# Side-chain requirements of a nanobody against a DinB superfamily protein

A leucine on a helix of the target, a DinB superfamily protein from unclassified Phycisphaerae, lies where two loops of the starting nanobody meet. Around it is an alanine-rich surface bordered by charged residues.

Target sequence: MHIAKSGITGSFASLQAVLGQLADVLAALNDEQYVRQPVGVIDGSFGGHVRHCLDHCESLCRGAASGLIDYDQRERGTPVETSRTAALAAIASIERSLAALDDAALTLPLRVTTLLAGDRAAITSDSSLGRELAFVLSHTVHHYALLAAICRTLGVPTPARFGFAPSTISYLDSPACAR

Starting nanobody: QVQLQESGGGLVQAGGSLRLSCAASERTSSINKMGWFRQGPGKEREFAAAIFLEIGFTYYADSVKGRFTISRDNDKNTVYLQMNSLKPDDTAVYYCAAGKRYNFYLVNRPSVYDYWGQGTQVTVSS

Predicted complex (target, then binder):
């Protein structure tokens, strides 16, 4: 519905870019590959890792609106884990929410609730939208490294440097590394 | 190689309607989005509308929202642009475009489209 306002120059563009990479990988998978349990590689299906990443991105977006984030609160039984099309729709929705944000939002104060052990102990910490963006980006890129491993076992191509941390990409592109 | 063929352009009075069509030369799973750009006299090419073929999500420039509707056929190889309540400012060459990558947040940028049609003229007389 909305055209992105921040474009490729705002801080939220980094998360938008990695979500676009995921959408392209999803387009290269079929439904069976999406839900397959990889034997001897890592725990969880491709779809399970995608749902986990998108839950975090959705929590970030809700936090930008409400001032509150609980990364452990999530809907159960959503089709994102089992349906490529549902995952693509969720990505599009998240990207629309991110496009409404600009760098002025990075200082927005947030409260973040986290389970420490089991399902009974929780703490609430002060944070900011910028700090949580960095966390969600790092979390997403970490899971992409796992997804890349799954894709290699499936023979499915991934975008160049899929799952690389931004600092790793910056180093590899630096003049010192090109020597 | 995907080739795009536009049709449906022409001359219409202000307030009228036209329907543009764009057919891809072959159905291919590598095309994820299709859209319409337009270039008016003395103006730069601008985004009008786009649709993501698998999920059906649509995007519109503010200047056409509520008046234009983009849609796709069941085989996802043809897209349509229904243009209602046409204004003289809608006069332009309309280009169909197709992209291999999603790029949701850049959907309005020509640079994220890999294939382009030759364009069809729409002229709205006052």
């Amino acid at each position: 519905m909305h055209i992105a306002k921040s474009g490729i120059t705002g801080s939220f563009a980094s998360l938008q870019a990695v979500l676009g990479q995921l959408a392209d990988v999803l387009a290269a998978l079929n439904d069976e590959q999406y839900v397959r349990q990889p034997v001897g590689v890592i725990d969880g299906s491709f779809g399970g890792h995608v749902r986990h990443c998108l839950d975090h991105c959705e929590s970030l977006c809700r936090g930008a609106a409400s001032g509150l984030i609980d990364y452990d609160q999530r809907e159960r039984g959503t089709p994102v884990e089992t349906s490529r099309t549902a995952a693509l729709a969720a990505i599009a929705s998240i990207e629309r929410s991110l496009a409404a944000l600009d760098d002025a939002a990075l200082t927005l104060p947030l409260r973040v609730t986290t389970l420490l052990a089991g399902d009974r102990a929780a703490i609430t910490s002060d944070s900011s939208l910028g700090r949580e963006l960095a966390f969600v980006l790092s979390h997403t890129v970490h899971h992409y490294a796992l997804l890349a491993a799954i894709c290699r076992t499936l023979g499915v191509p991934t975008p160049a440097r899929f799952g690389f941390a931004p600092s790793t990409i910056s180093y590899l592109d630096s003049p010192a590394c090109a020597r | 190689q995907v080739q795009l063929q536009e049709s449906g352009g022409g001359l219409v009075q202000a307030g009228g309607s036209l329907r543009l069509s764009c057919a891809a030369s072959e159905r291919t799973s590598s095309i994820n989005k299709m859209g319409w750009f337009r270039q008016g006299p003395g103006k730069e090419r601008e985004f009008a509308a786009a649709i993501f073929l698998e999920i059906g999500f649509t995007y519109y420039a503010d200047s056409v929202k509520g008046r234009f509707t983009i849609s796709r056929d069941n085989d996802k190889n043809t897209v349509y642009l229904q243009m209602n309540s046409l204004k003289p400012d809608d006069t332009a060459v309309y280009y169909c475009a197709a992209g291999k990558r999603y790029n949701f947040y850049l959907v309005n940028r020509p640079s994220v489209y890999d294939y382009w049609g030759q364009g069809t003229q729409v002229t709205v007389s006052s």

All structures and outcomes described here are computed predictions, and none has been measured. Residues are numbered sequentially along each chain rather than by an antibody convention. Each candidate is compared with its parent, the best design so far.

## 1. Y102->F + V107->A

In the binder's CDR3, Y102 rests against target A23 and L88 and hydrogen-bonds through its backbone to D24, while V107 grazes target I3. For this binder, the pair is predicted to hinder binding severely. No reliable bound arrangement emerges. Phenylalanine keeps the ring and backbone, so the contacts do not readily explain the loss.

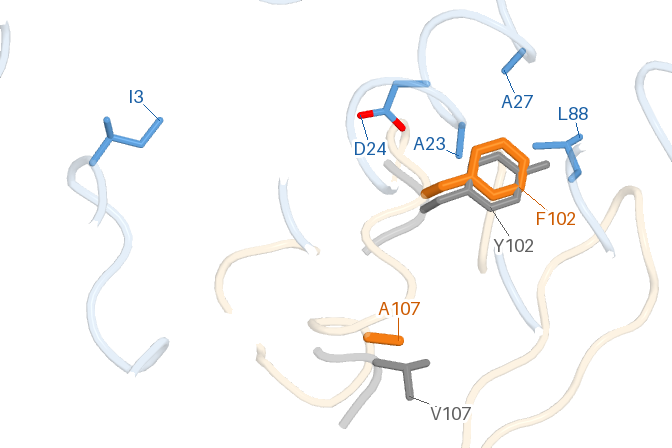
Y102->F + V107->A near target I3, A23, D24 and L88, with old side chains gray, new ones orange and target residues blue. Dashes in these pictures mark polar contacts in a single prediction; the discussion ignores those that don't recur across predictions.

## 2. E54->D + I55->L

In CDR2, E54 forms a salt bridge with target R84, and I55 lies against target L88. The double change is predicted to hurt binding greatly. The nanobody cannot be placed with confidence. Both substitutions preserve chemical character, which suggests that reach or shape matters at one or both positions.

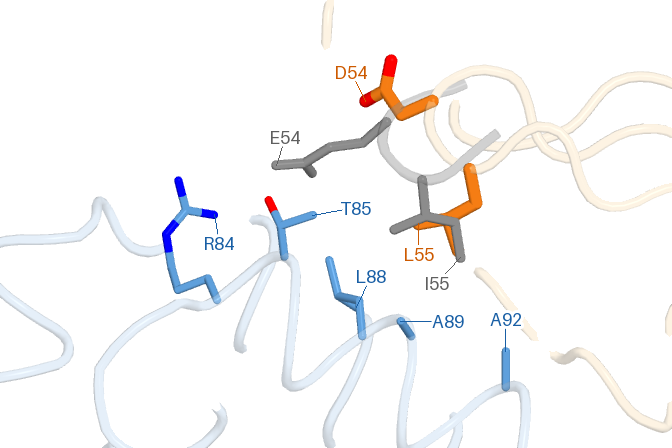
E54->D + I55->L beside target R84, T85 and L88.

## 3. N103->P

N103 in CDR3 makes no lasting contact with the target. Following N103->P, the target is expected to be bound better than by the parent. Proline settles against target G20, while binder Y59 gains contact with target I3 and binder Y105 packs against target E95. The ring probably fills the space over the glycine and may stiffen the loop in a useful shape. This candidate becomes the parent.

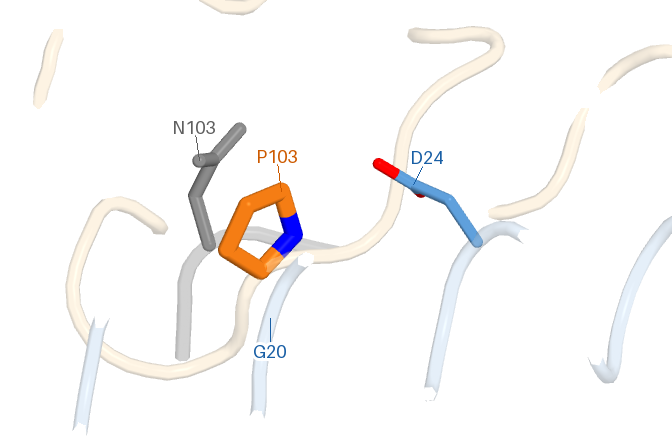
N103->P beside target G20 and D24.

## 4. I55->K

In the parent, I55 touches target T85 and L88. With I55->K, predicted binding weakens sharply. No dependable complex is obtained, plausibly because a long, charged side chain suits the nonpolar surface of L88 less well than compact, branched isoleucine.

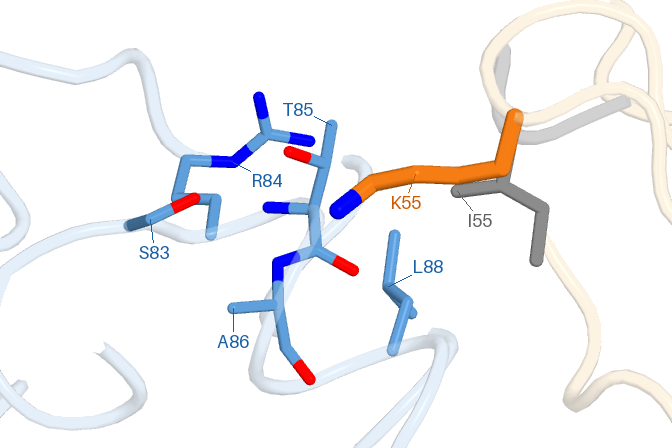
I55->K superimposed on the parent's pose, near target R84, T85 and L88.

## 5. Y102->F + L106->G

Binder Y102 lies across target A23, A27 and L88, with its backbone bonded to D24, and L106 in the same loop touches target I8. For this binder, the changes are computed to hinder binding greatly. The binding mode is unresolved. Removal of the tyrosine hydroxyl again accompanies a large loss, although glycine could also loosen the loop.

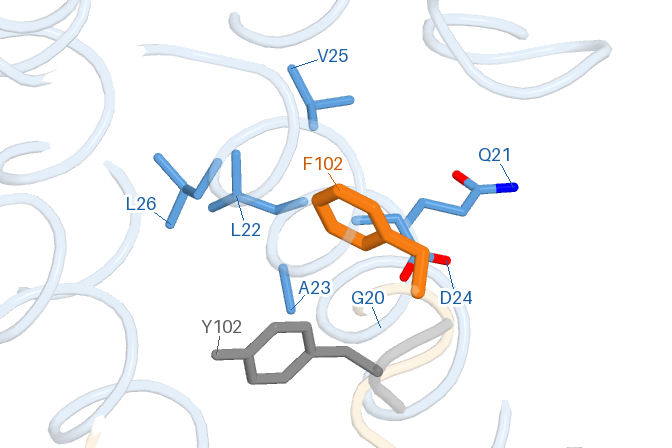
Y102->F overlaid on the parent's pose, near target G20, A23 and D24.

## 6. R101->E

R101 in CDR3 lies against target D24 and forms a salt bridge with it. The R101->E change is predicted to hurt binding badly. The candidate has no convincing placement. Reversing the charge would put two carboxylates together, so repulsion is the likely cause.

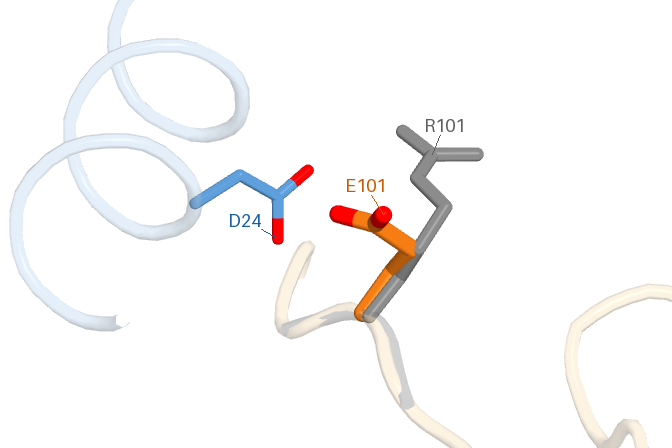
R101->E superimposed on the parent's pose, beside target D24.

## 7. F57->D + Y105->P

F57 in CDR2 covers target A89 and A92. Y105 in CDR3 touches target I8, Q16, A17 and E95, and its backbone hydrogen-bonds to E95. Following these changes, the target is expected to be bound far worse than by the parent. No trustworthy interface results. Proline lacks both the aromatic ring and the backbone amide hydrogen, which could explain the loss, although the aspartate may contribute.

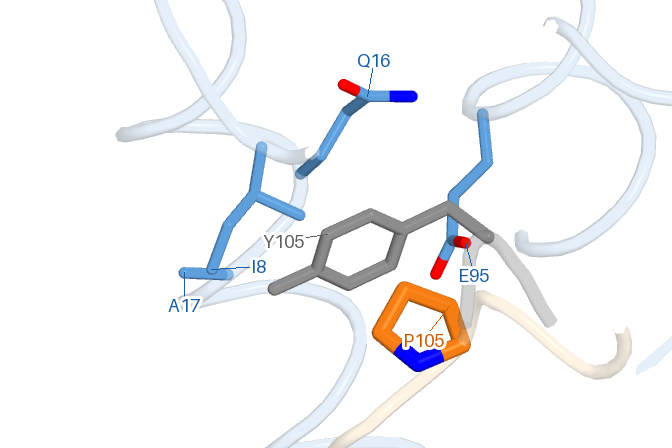
Y105->P overlaid on the parent's pose, with target I8, Q16, A17 and E95.

## 8. E54->L + N108->V

Binder E54 pairs with target R84 and touches T85, while N108 in CDR3 contacts target I3. With both replaced, modelled binding weakens. L54 lies against target L88 instead, V108 makes no persistent contact, and binder Y105 loses target A17. The new nonpolar contact probably fails to repay the lost salt bridge, though the two changes are not separated.

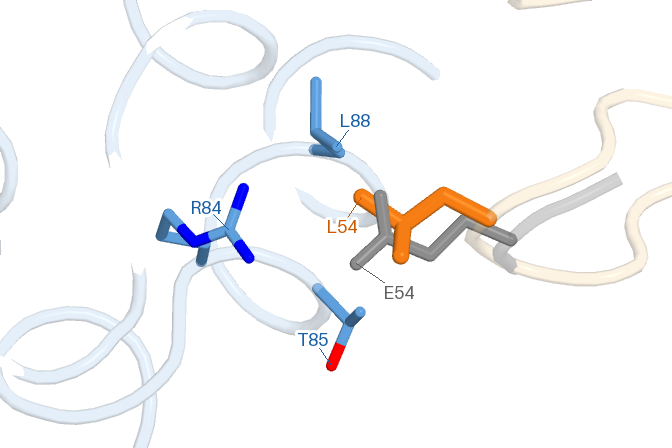
E54->L among target R84, T85 and L88.

## 9. Y102->M + R109->L

Binder Y102 spans target A23, A27 and L88 and bonds to D24, whereas R109 in CDR3 only brushes target G7 and I8. For this binder, the combination is predicted to hinder binding severely. Its position on the target is uncertain. Flexible methionine may be a poor substitute for a flat ring, but an effect of L109 cannot be excluded.

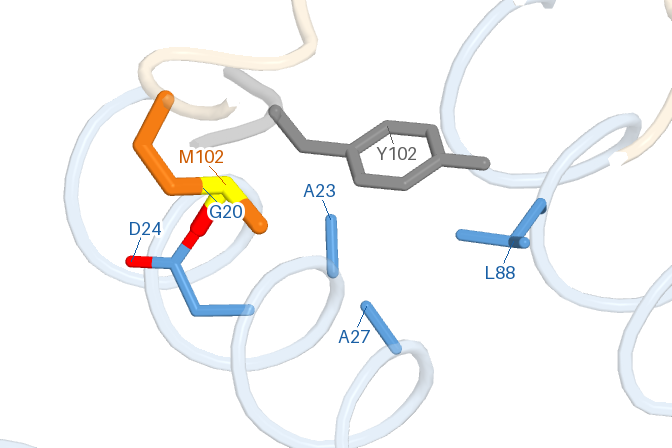
Y102->M with target A23, D24, A27 and L88.

## 10. F57->E + L106->Q

Binder F57 sits over target A89 and A92, and binder L106 meets target I8. The paired change is predicted to help binding greatly. E57 still touches A92 and gains a salt bridge to target R96, while Q106 has no stable contact. The new charge pair is the likeliest source of the gain, although neither change is tested alone. Both are carried forward with P103.

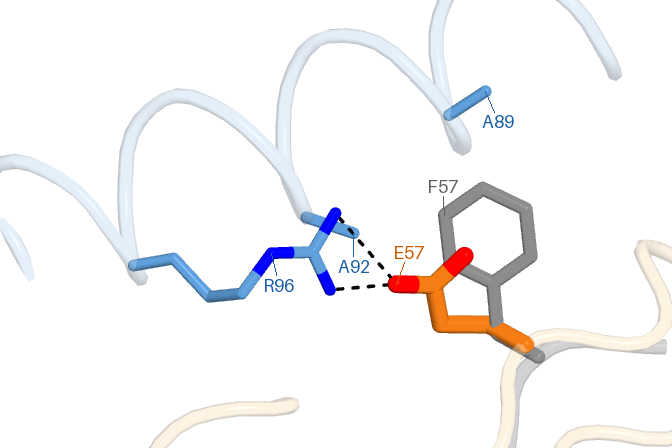
F57->E beside target A89, A92 and R96.

## 11. E57->D + Y102->N

Binder E57 engages target A92 and R96, and binder Y102 contacts target A23, D24, A27 and L88. Following the two changes, the target is expected to be bound far worse than by the parent. No bound geometry is well supported. Aspartate may be too short to reach R96, and asparagine too small and polar to replace the tyrosine ring.

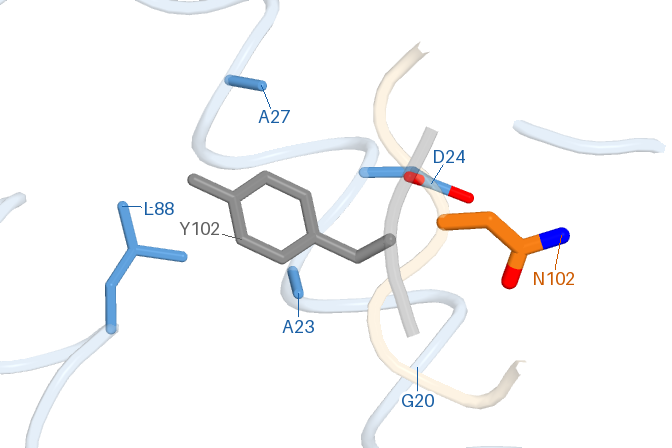
Y102->N superimposed on the parent's pose, near target A23, D24, A27 and L88.

## 12. E54->L + R109->L

Binder E54 bridges to target R84 and touches T85, while R109 now has no regular partner on the target. With leucine at both positions, predicted binding weakens. L54 contacts target T85 and L88, and L109 remains unengaged. Both candidates carrying L54 give up the salt bridge and fall behind, suggesting that this position is better used for charge pairing.

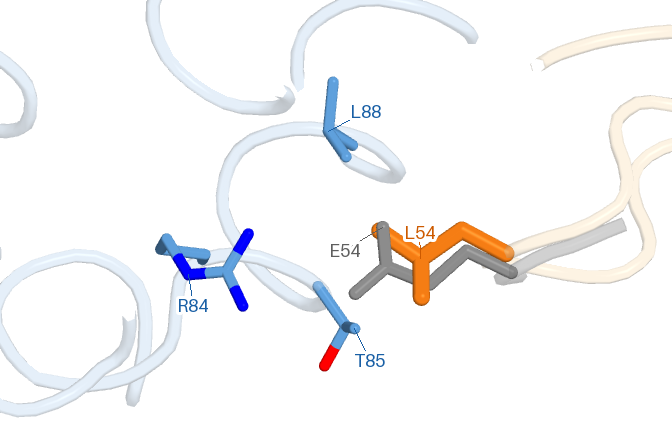
E54->L beside target R84, T85 and L88.

## 13. Y59->V + Y105->R

Y59 in CDR2 lightly touches target A92 and R96. Binder Y105 lies against target Q16, A17 and E95, with a backbone hydrogen bond to E95. For this binder, the changes are computed to hinder binding. R105 keeps only Q16, while V59 meets target M1 and I3.

Elsewhere, binder E57 and T58 gain contact with target M1, and binder E54 trades packing on target T85 for a hydrogen bond. Binder I55 and P103 lose target T85 and G20, respectively. The gains at the target's N-terminus apparently do not offset the losses along its helices.

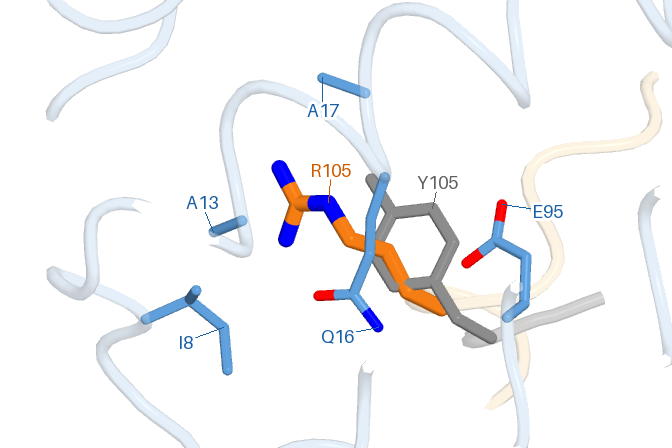
Y105->R among target I8, Q16, A17 and E95.

## 14. F104->Y + Y105->Q

F104 in CDR3 nestles against target I91, A92 and E95, while its neighbor Y105 contacts target Q16, A17 and E95. The combined change is predicted to hurt binding greatly. Y104 keeps its packing and adds a hydrogen bond to the backbone of target L88. However, Q105 retains only Q16, losing the bond to E95, and binder P103 leaves target G20. Loss of the ring at 105 is a plausible cause, perhaps compounded by the cost of burying a hydroxyl at 104.

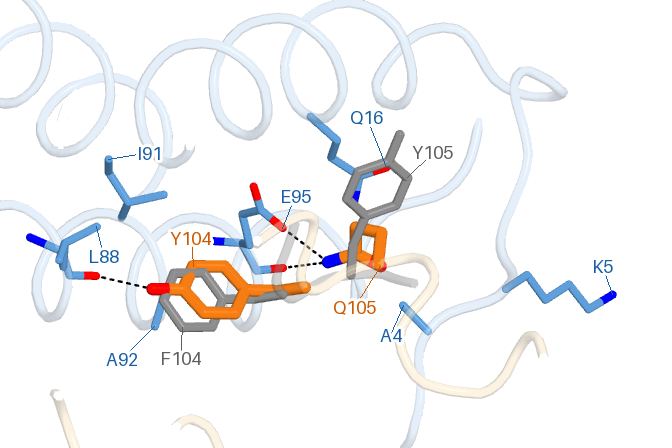
F104->Y + Y105->Q with target Q16, L88, I91, A92 and E95.

## 15. N32->T + R109->V

N32 in CDR1 skims target A27, and binder R109 has no consistent contact. Following these changes, the target is expected to be bound better than by the parent. Neither new residue gains a partner. Binder F104 acquires a backbone hydrogen bond to target E95, while binder E57 and N108 lose contact with target A92 and I3, respectively. The contacts offer no clear explanation, and the benefit may be indirect. Both changes are kept.

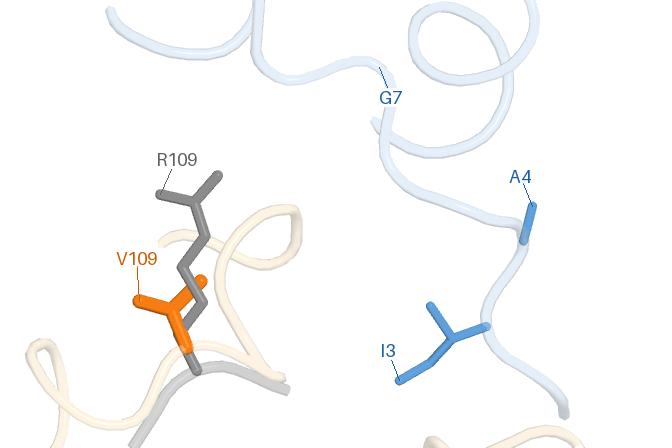
R109->V with target I3, A4 and G7.

## The resulting design and the target's preferences

The best design overall carries N32->T + F57->E + N103->P + L106->Q + R109->V. It is predicted to bind far better than the starting nanobody, and its interface is modelled with confidence.

Final sequence: QVQLQESGGGLVQAGGSLRLSCAASERTSSITKMGWFRQGPGKEREFAAAIFLEIGETYYADSVKGRFTISRDNDKNTVYLQMNSLKPDDTAVYYCAAGKRYPFYQVNVPSVYDYWGQGTQVTVSS

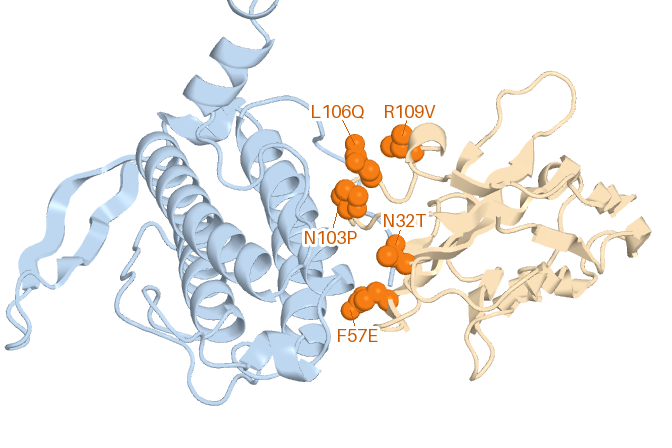
The final complex, with the target pale blue, the binder pale orange and side chains that differ from the start shown as orange spheres.

The predictions favor a CDR3 that lays rings across the target's helices. Binder Y102 covers target A23, A27 and L88, and P103, the only improvement isolated as a single change, sits over target G20. Binder F104 meets target I91 and A92, while Y105 reaches target I8, Q16 and A17. Hydrogen bonds from this loop's backbone to target D24 and E95 accompany the packing.

Around this core, the predictions favor long side chains of complementary charge: binder E54 facing target R84, E57 facing target R96, and R101 beside target D24. Isoleucine suits binder position 55, against target T85 and L88. Binder Y59 and Y60 complete the interface at target R96 and M1, respectively, whereas positions 32, 106 and 109 can accept some substitution.

The clearest changes to avoid are lysine at binder position 55 and glutamate at 101. On the less direct evidence of paired changes, the predictions also disfavor replacing Y102 or Y105, shortening E54 or E57 to aspartate, and exchanging the salt bridge at 54 for nonpolar contact.